Biochemist: What are we starting from?

The target, a cytoplasmic protein from Alcaligenaceae: MPVYRLIIKRDGRLIGHFESTAASALDDSRDIAARLPAKDGYQLSLLVADGERRLLESTPQGIRLLASENVFVSTPEGLLGGLDRHPSPQ

The starting nanobody, numbered sequentially along its chain: EVQLQASGGGLVQAGGSLRLSCAASRSLSSFIYMGWYRQAPGKQRELVASIIDSGSTNYPDSVKGRFAISRDNAENTVYLQMNSLKPEDTAVYYCNTFTKRAREFWGQGTQVTVSS

The two are predicted to dock like this:
């Protein structure tokens, strides 16, 4: 599953982030965004990680993984913010 | 590599309807997002509909209630039903996708012209 990270700022100040690999992560991010509107000073950015950066070491037993971290990229504009939400679909 | 083929545009009178199709070269299950955008001459491209993998949809106020996005997973196709069309809906319409591999792909545009 992709890793989603929703960056939350208000009036230019970083508040924090929401991060998830859950199956509902994208829907949850959109729901959070709907509750934190731009008119109240919120700026939200959705990132997604598809790849990892890995540090490797060559040893007598072969290649050893030293570290792995996600490489986050920006998502298309329409995936998260700026849209009016429909009433919950049924 | 994903290829998207948008079709269904044309000339229609105000108040009329059109349905656009976006056929994908892969299963729709490989996408987290599919969207429809439009661009009129001299204007910036704008989103008019989106659907995510859960089936959740979004629309801007300018088309809400008139446009509906849907998908057919068996046909690997996403649709945009456009009702109550207005001259200001005249634009080239593009579909796009964002895959689970965090890659974005765009289709060719299809022209929609709404005459008064």
């Amino acid at each position: 599953m992709p890793v989603y990270r929703l960056i939350i700022k208000r009036d230019g100040r970083l508040i924090g982030h929401f991060e998830s690999t859950a199956a509902s992560a994208l829907d949850d991010s959109r729901d959070i965004a709907a509750r934190l509107p731009a008119k109240d000073g919120y700026q939200l950015s959705l990132l997604v990680a598809d790849g990892e950066r890995r540090l490797l070491e060559s040893t007598p037993q072969g290649i050893r993984l030293l570290a792995s971290e996600n490489v986050f990229v920006s998502t298309p504009e329409g995936l998260l913010g700026g849209l009016d939400r429909h009433p919950s679909p049924q | 590599e994903v290829q998207l083929q948008a079709s269904g545009g044309g000339l229609v009178q105000a108040g009329g309807s059109l349905r656009l199709s976006c056929a994908a070269s892969r299963s729709l299950s490989s996408f987290i997002y599919m969207g429809w955008y439009r661009q009129a001459p001299g204007k910036q491209r704008e989103l008019v509909a989106s659907i995510i993998d859960s089936g959740s949809t979004n629309y801007p106020d300018s088309v809400k209630g008139r446009f509906a996005i849907s998908r057919d997973n068996a046909e690997n196709t996403v649709y945009l039903q456009m009702n109550s069309l207005k001259p200001e809906d005249t634009a080239v319409y593009y579909c796009n996708t964002f895959t689970k591999r965090a890659r974005e792909f765009w289709g060719q545009g299809t022209q929609v012209t709404v005459s008064s």

Structural biologist: All structures and binding changes here are computed, and none is measured. The nanobody's CDR1 sets Ile32 against target Tyr4, and Tyr33 against the target's Gly78 and Leu79 loop. In CDR2, Ile52 meets target Leu26 and Arg30, Ser54 hydrogen-bonds to target Asp27, and Asn58 joins framework Leu47 on target Leu83. In CDR3, Phe98 covers target Val48, Thr75 and Pro76, while Arg101 pairs with target Asp50. Framework Lys64 forms a salt bridge with target Asp84, which also lies near the binder's like-charged Asp61.

Biochemist: With that as the reference, what does I52H do?

Structural biologist: It ranks worse. Isoleucine rests against target Leu26 and Arg30, whereas the histidine variant cannot be placed reliably. A polar ring may be a poor substitute on that hydrocarbon surface.

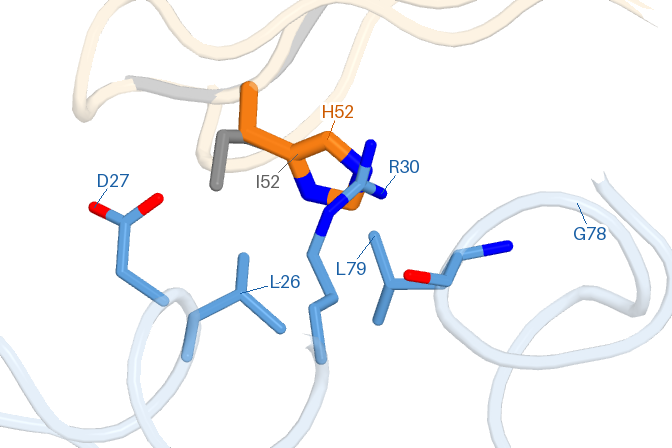
I52H (old side chain gray, new orange) on the earlier pose, with target Leu26 and Arg30 in blue. Throughout, dashed lines are the polar contacts of just the one model drawn; only those that persist from model to model count as bonds in the text.

Biochemist: And N58E, also in CDR2?

Structural biologist: That is a predicted gain, and it becomes the reference. The side chain trades target Leu83 for Gly81. This alone hardly explains the gain, though a negative charge may suit nearby target Arg30.

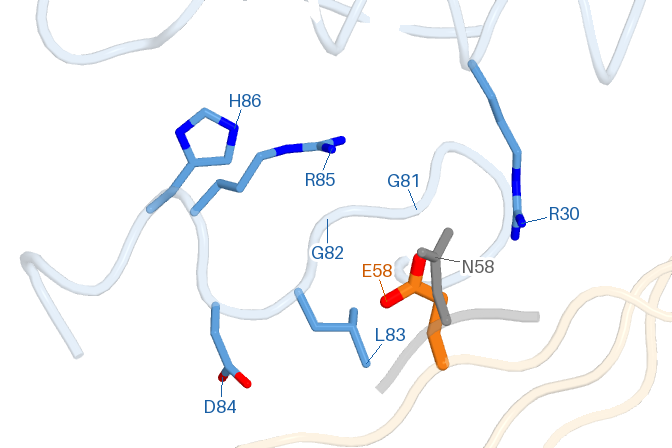
N58E with target Arg30, Gly81 and Leu83.

Biochemist: What about I52F with R101S?

Structural biologist: The pair ranks far worse, with no dependable pose. A bulky ring replaces the isoleucine on target Leu26 and Arg30, and serine cannot reproduce the salt bridge to target Asp50. Either could be responsible.

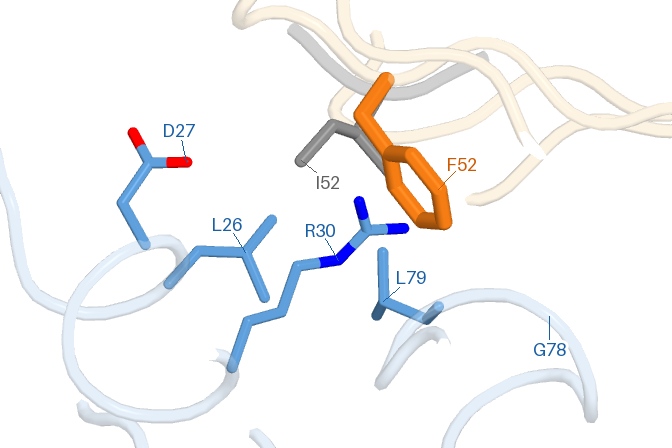
I52F on the earlier pose, with target Leu26 and Arg30.

Biochemist: S50L and E58P together?

Structural biologist: A large predicted loss. Binder Ser50 only grazes target Gly78, and Glu58 lies against target Gly81; the variant's placement is uncertain. Leucine might crowd the loop, or proline might distort the binder's backbone.

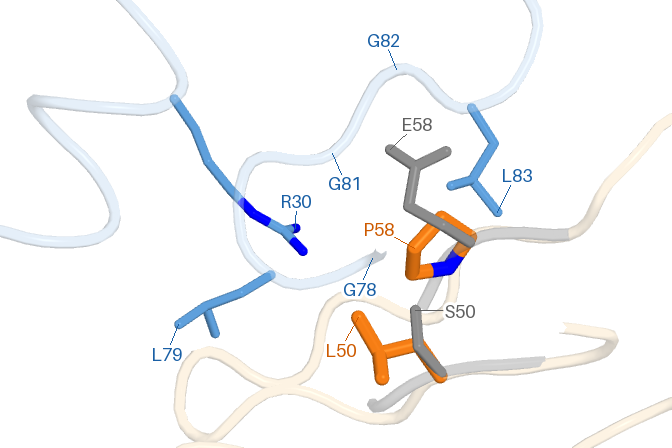
S50L and E58P on the earlier pose, with target Gly78 and Gly81.

Biochemist: Moving to CDR1, how does Y33R fare?

Structural biologist: The calculation disfavors it. Tyrosine spreads over target Pro76, Gly78 and Leu79, and with arginine no clear binding mode emerges. This reference may depend on the flat ring to settle against the loop.

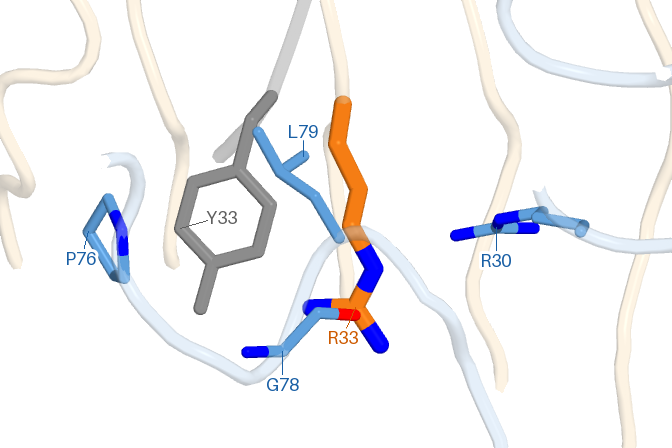
Y33R with target Pro76, Gly78 and Leu79.

Biochemist: Suppose we combine Y33F and I52Y.

Structural biologist: That is expected to hurt badly. The binder loses a hydroxyl at the target's Pro76 to Leu79 loop and gains bulk at target Leu26 and Arg30. The pose is too doubtful to apportion blame.

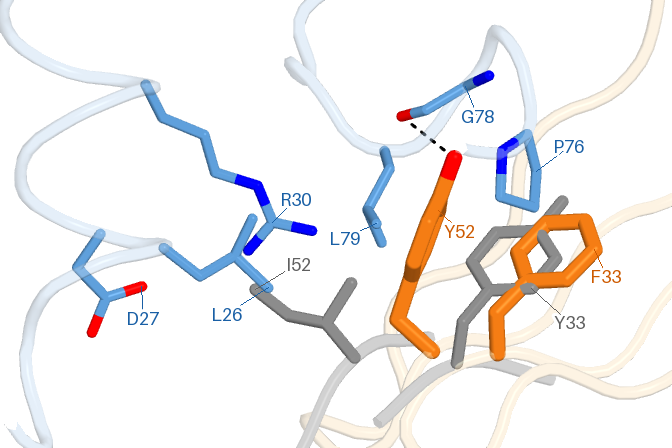
Y33F and I52Y with target Leu26, Arg30, Pro76 and Leu79.

Biochemist: And Y33R alongside D53N?

Structural biologist: They rank far worse, again without a trustworthy pose. Binder Asp53 only brushes target Leu26. Since Y33R alone costs less, removing the charge may add to the damage, though that light contact does not show how.

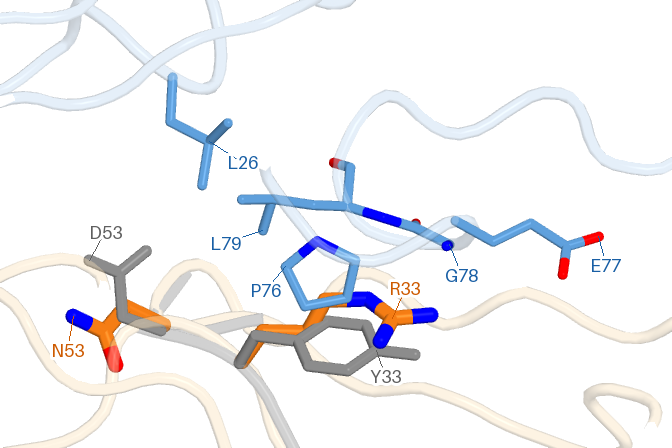
Y33R and D53N on the earlier pose, with target Leu26, Pro76 and Leu79.

Biochemist: In CDR3, what comes of K100R with E104Q?

Structural biologist: The modelled interaction gets stronger, and both carry forward. Neither engages much: residue 100 still skims target Pro2 but leaves Asp50, and residue 104 still skims target Pro76. The pose shifts, however. Binder Tyr33 and Leu47 reach target Glu77, the tyrosine hydrogen-bonding to its backbone, while contacts with target Tyr4, Leu26 and Asp27 are lost. The benefit may be indirect.

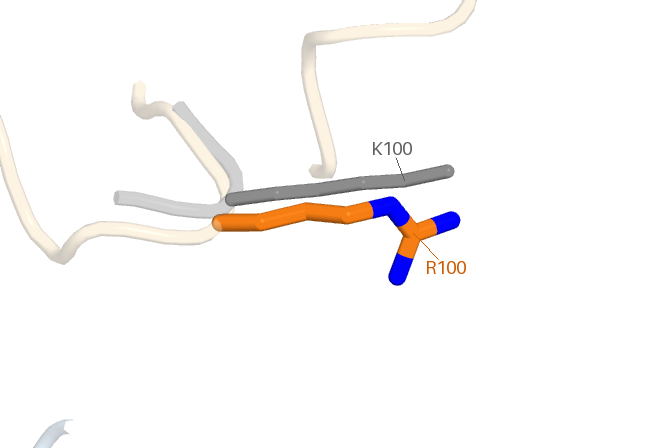
K100R with the old binder laid onto the new pose, and no target residue near enough to draw.

Biochemist: From there, Y33F with R101G?

Structural biologist: A predicted loss. Phenylalanine keeps target Gly78 and Leu79 but loses Pro76 and Glu77, lacking the hydroxyl for the backbone hydrogen bond. Binder Arg101 is only lightly engaged here, and glycine remains marginal beside target Asp50. The pose also moves, so the missing bond is just one candidate.

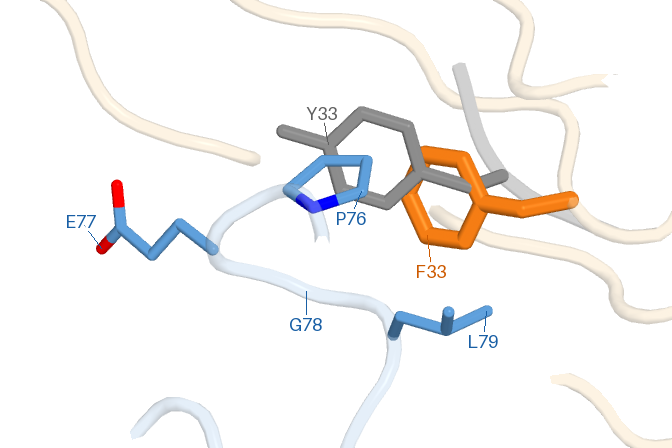
Y33F with target Pro76, Glu77, Gly78 and Leu79.

Biochemist: How about Y33R with F98W?

Structural biologist: The calculation strongly disfavors them. Arginine keeps the hydrogen bond to target Glu77 but covers less of the loop. Tryptophan adds target Val48 and Thr75 to phenylalanine's Pro76 and Leu79, while binder Ala102 loses Val48. The larger ring may be displacing its neighbor.

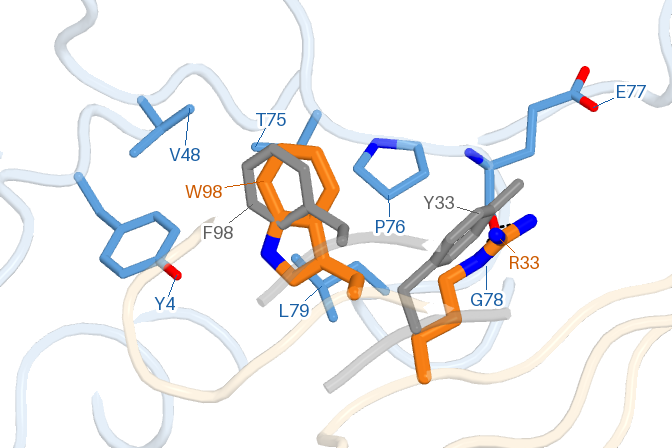
Y33R and F98W with target Val48, Thr75, Pro76, Glu77 and Leu79.

Biochemist: And Y33R alone on this reference?

Structural biologist: It ranks about the same, so the reference stays. Arginine retains target Pro76, Leu79 and the backbone bond to Glu77. Binder Leu47 leaves Glu77, but binder Tyr37 and Ser56 gain hydrogen bonds to target Glu77 and Gly82, perhaps compensating. This points to tryptophan as the previous round's likely problem, and shows that the cost of Y33R depends on context.

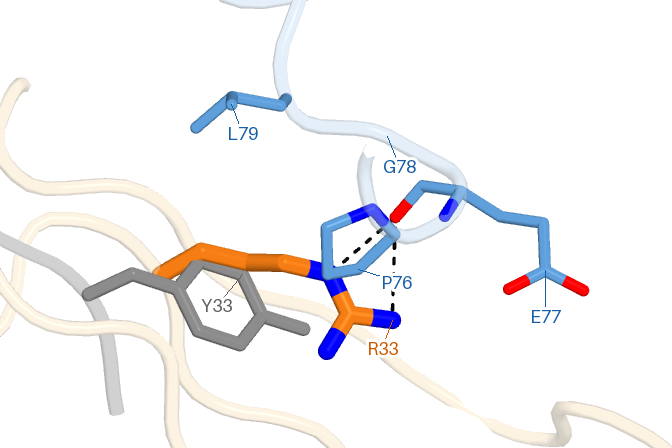
Y33R with target Pro76, Glu77 and Leu79.

Biochemist: What happens with Y59N and R100K?

Structural biologist: They bring a large predicted gain and give us a new reference. Asn59 in CDR2 grazes target Leu83, where tyrosine has no steady contact, and the restored Lys100 skims target Pro2 and Asp50. As the pose shifts, binder Ile32 settles on target Tyr4 and Val48, and Ile52 regains target Leu26, although binder Asp53 loses a salt bridge to target Arg30. Better hydrophobic seating is a plausible cause, but neither change can be credited alone.

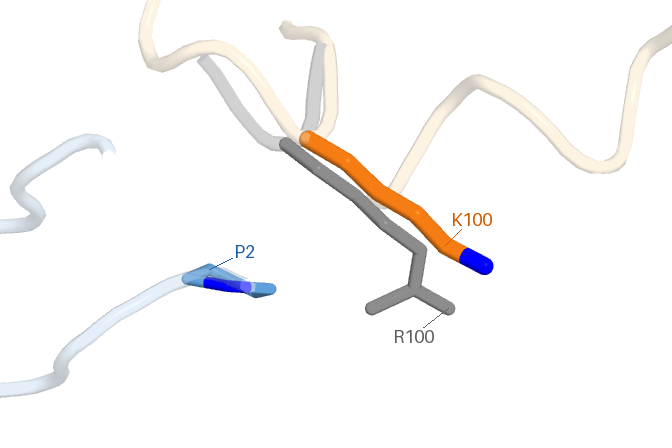
R100K near target Pro2, with the old binder laid onto the new pose.

Biochemist: Then I52V with A102V?

Structural biologist: The modelled interaction gets much weaker. The shorter Val52 keeps target Arg30 and Leu79 but misses Leu26. In CDR3, Val102 keeps target Val48 and exchanges Ala49 for Pro2 and Asp50. Binder Ile32 loses target Tyr4 and Val48, and Phe98 loses target Val73, suggesting a disturbed fit along the strands.

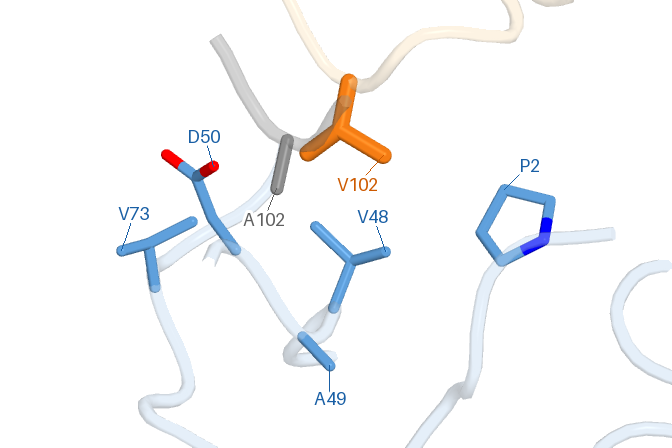
A102V with target Pro2, Val48, Ala49 and Asp50.

Biochemist: What of D53S with E58P?

Structural biologist: They rank far worse, and the pose is unresolved. Binder Asp53 is peripheral, but Glu58 now forms a salt bridge with target Arg30, hydrogen-bonds to the Gly82 backbone and lies against Gly81 and Leu83. Proline can supply neither polar interaction, making it the likelier cause.

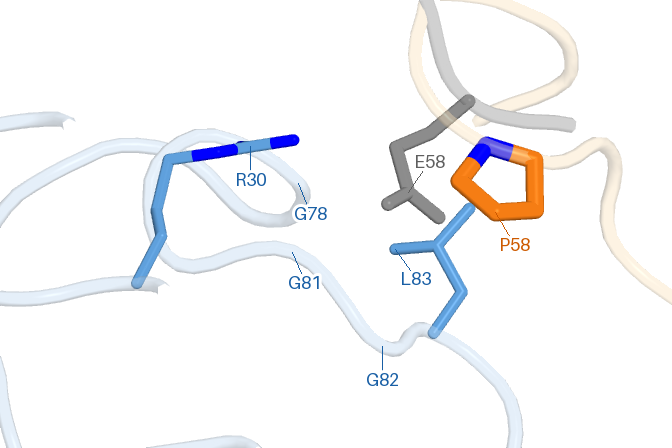
E58P on the earlier pose, with target Arg30, Gly81, Gly82 and Leu83.

Biochemist: And I32Y with E58D?

Structural biologist: Another large predicted loss. In a shifted pose, Tyr32 meets target Leu26 instead of Tyr4 and Val48. Asp58 merely brushes target Gly82, and binder Asp53 takes over the salt bridge to Arg30. Aspartate may be too short despite its charge, though the tyrosine could also drive the rearrangement.

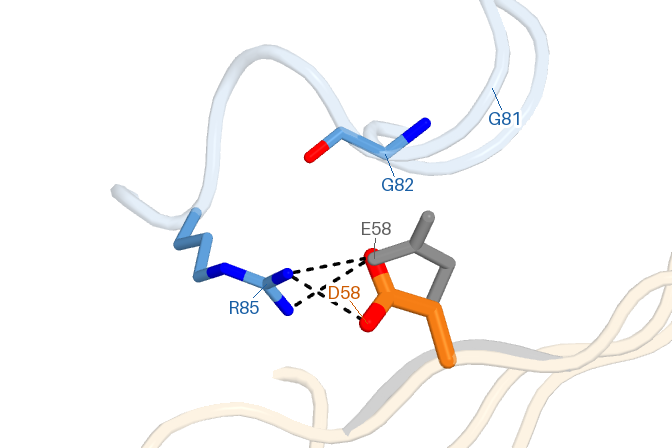
E58D near target Gly81 and Gly82, with the old binder laid onto the new pose.

Biochemist: What does I52L do by itself?

Structural biologist: It is expected to hurt. Leucine holds target Leu79 but loses Leu26 and Arg30, and binder Ile32 and Phe98 also shed strand contacts. As the two side chains are isomers, the position of the branch seems to matter.

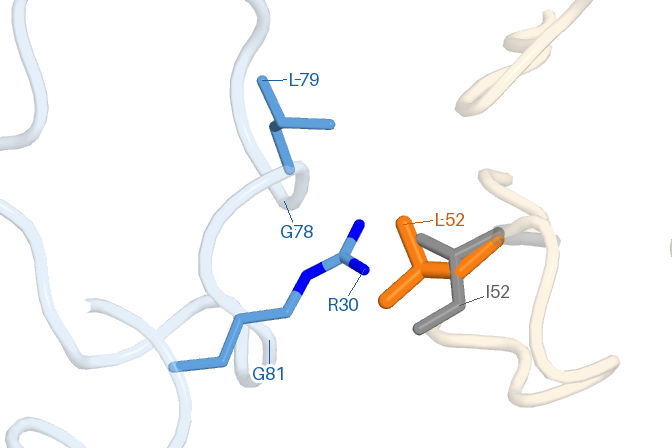
I52L near target Arg30 and Leu79, with the old binder laid onto the new pose.

Biochemist: How does E58W rank?

Structural biologist: Far worse. Tryptophan lies on target Gly81 and Gly82 and hydrogen-bonds to the Gly81 backbone, but gives up Leu83 and the Arg30 salt bridge. New hydrogen bonds from binder serines to target Asp27 and Arg30 apparently cannot offset that and the hydrophobic contacts lost elsewhere.

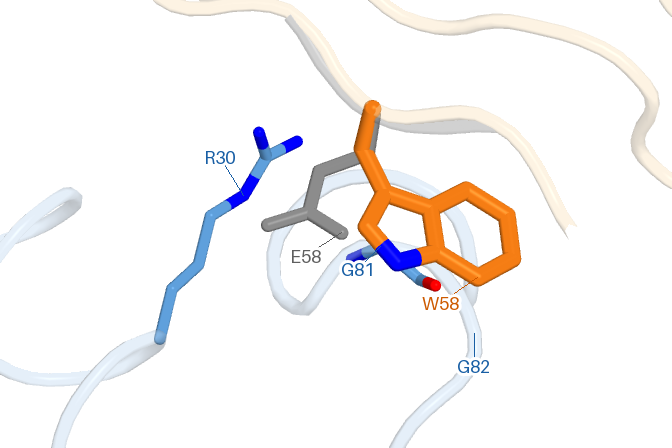
E58W near target Arg30, Gly81 and Gly82, with the old binder laid onto the new pose.

Biochemist: S54R together with A102I?

Structural biologist: The calculation heavily disfavors them and finds no convincing placement. Binder Ser54 is only loosely near target Asp27, while Ala102 sits against target Val48 and Ala49. Isoleucine may overfill that space, or arginine may be repelled by target Arg30.

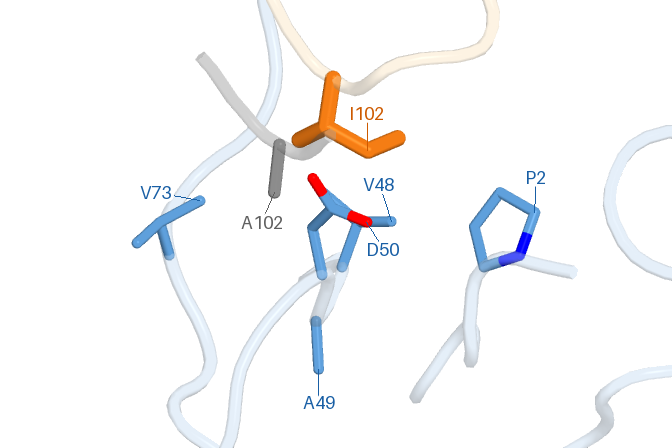
A102I with target Val48 and Ala49.

Biochemist: And F98Y?

Structural biologist: The predicted loss is large. Phenylalanine nestles among target Val48, Val73, Thr75 and Pro76, and the tyrosine variant has no reliable pose. That largely nonpolar patch probably lacks room or a partner for a hydroxyl.

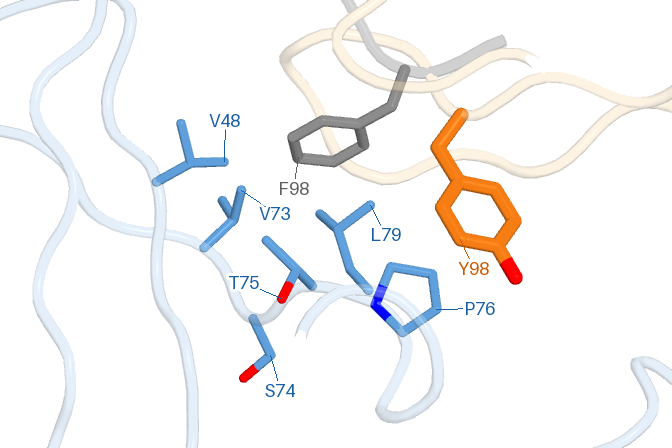
F98Y with target Val48, Val73, Thr75 and Pro76.

Biochemist: Which design comes out best overall?

Structural biologist: The one carrying N58E, Y59N and E104Q, with Lys100 restored. It ranks far better than the start, and its predicted interface is moderately confident.

Its sequence: EVQLQASGGGLVQAGGSLRLSCAASRSLSSFIYMGWYRQAPGKQRELVASIIDSGSTENPDSVKGRFAISRDNAENTVYLQMNSLKPEDTAVYYCNTFTKRARQFWGQGTQVTVSS

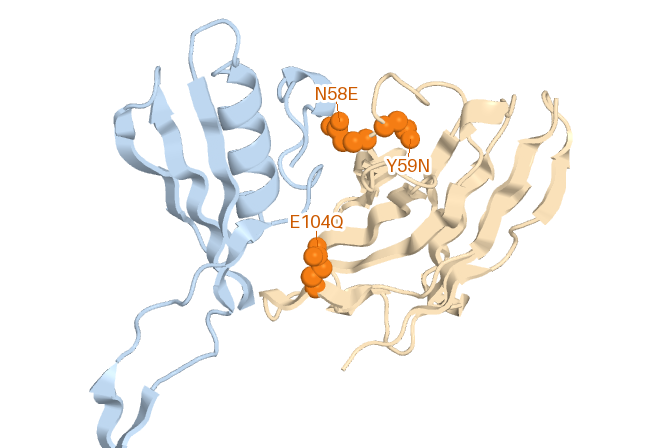
The final complex, target pale blue and binder pale orange, with side chains that differ from the start as orange spheres.

Biochemist: So what does this target want from a binder?

Structural biologist: The predictions favor closely fitted hydrophobic side chains with a few well-placed polar ones. Binder Phe98 suits the target's Val48, Val73, Thr75 and Pro76 patch, flanked by Ile32 and a small Ala102. Position 52 favors isoleucine, spanning target Leu26, Arg30 and Leu79. Position 58 favors glutamate, which reaches both target Arg30 and the Gly82 backbone. At 33, tyrosine covers the loop and donates a hydrogen bond to the target's Glu77 backbone; arginine substitutes only in some contexts. Binder Arg101 and Lys64 pair with target Asp50 and Asp84, though neither is tested alone. Asn59 and Gln104 are worth keeping, with the caveat that each arrives with another change.

The calculation argues against a hydroxyl or larger ring at 98, reshaping 52, and tryptophan at 58. Proline or aspartate at 58 and extra bulk at 32 or 102 also look risky, although that evidence comes only from paired changes.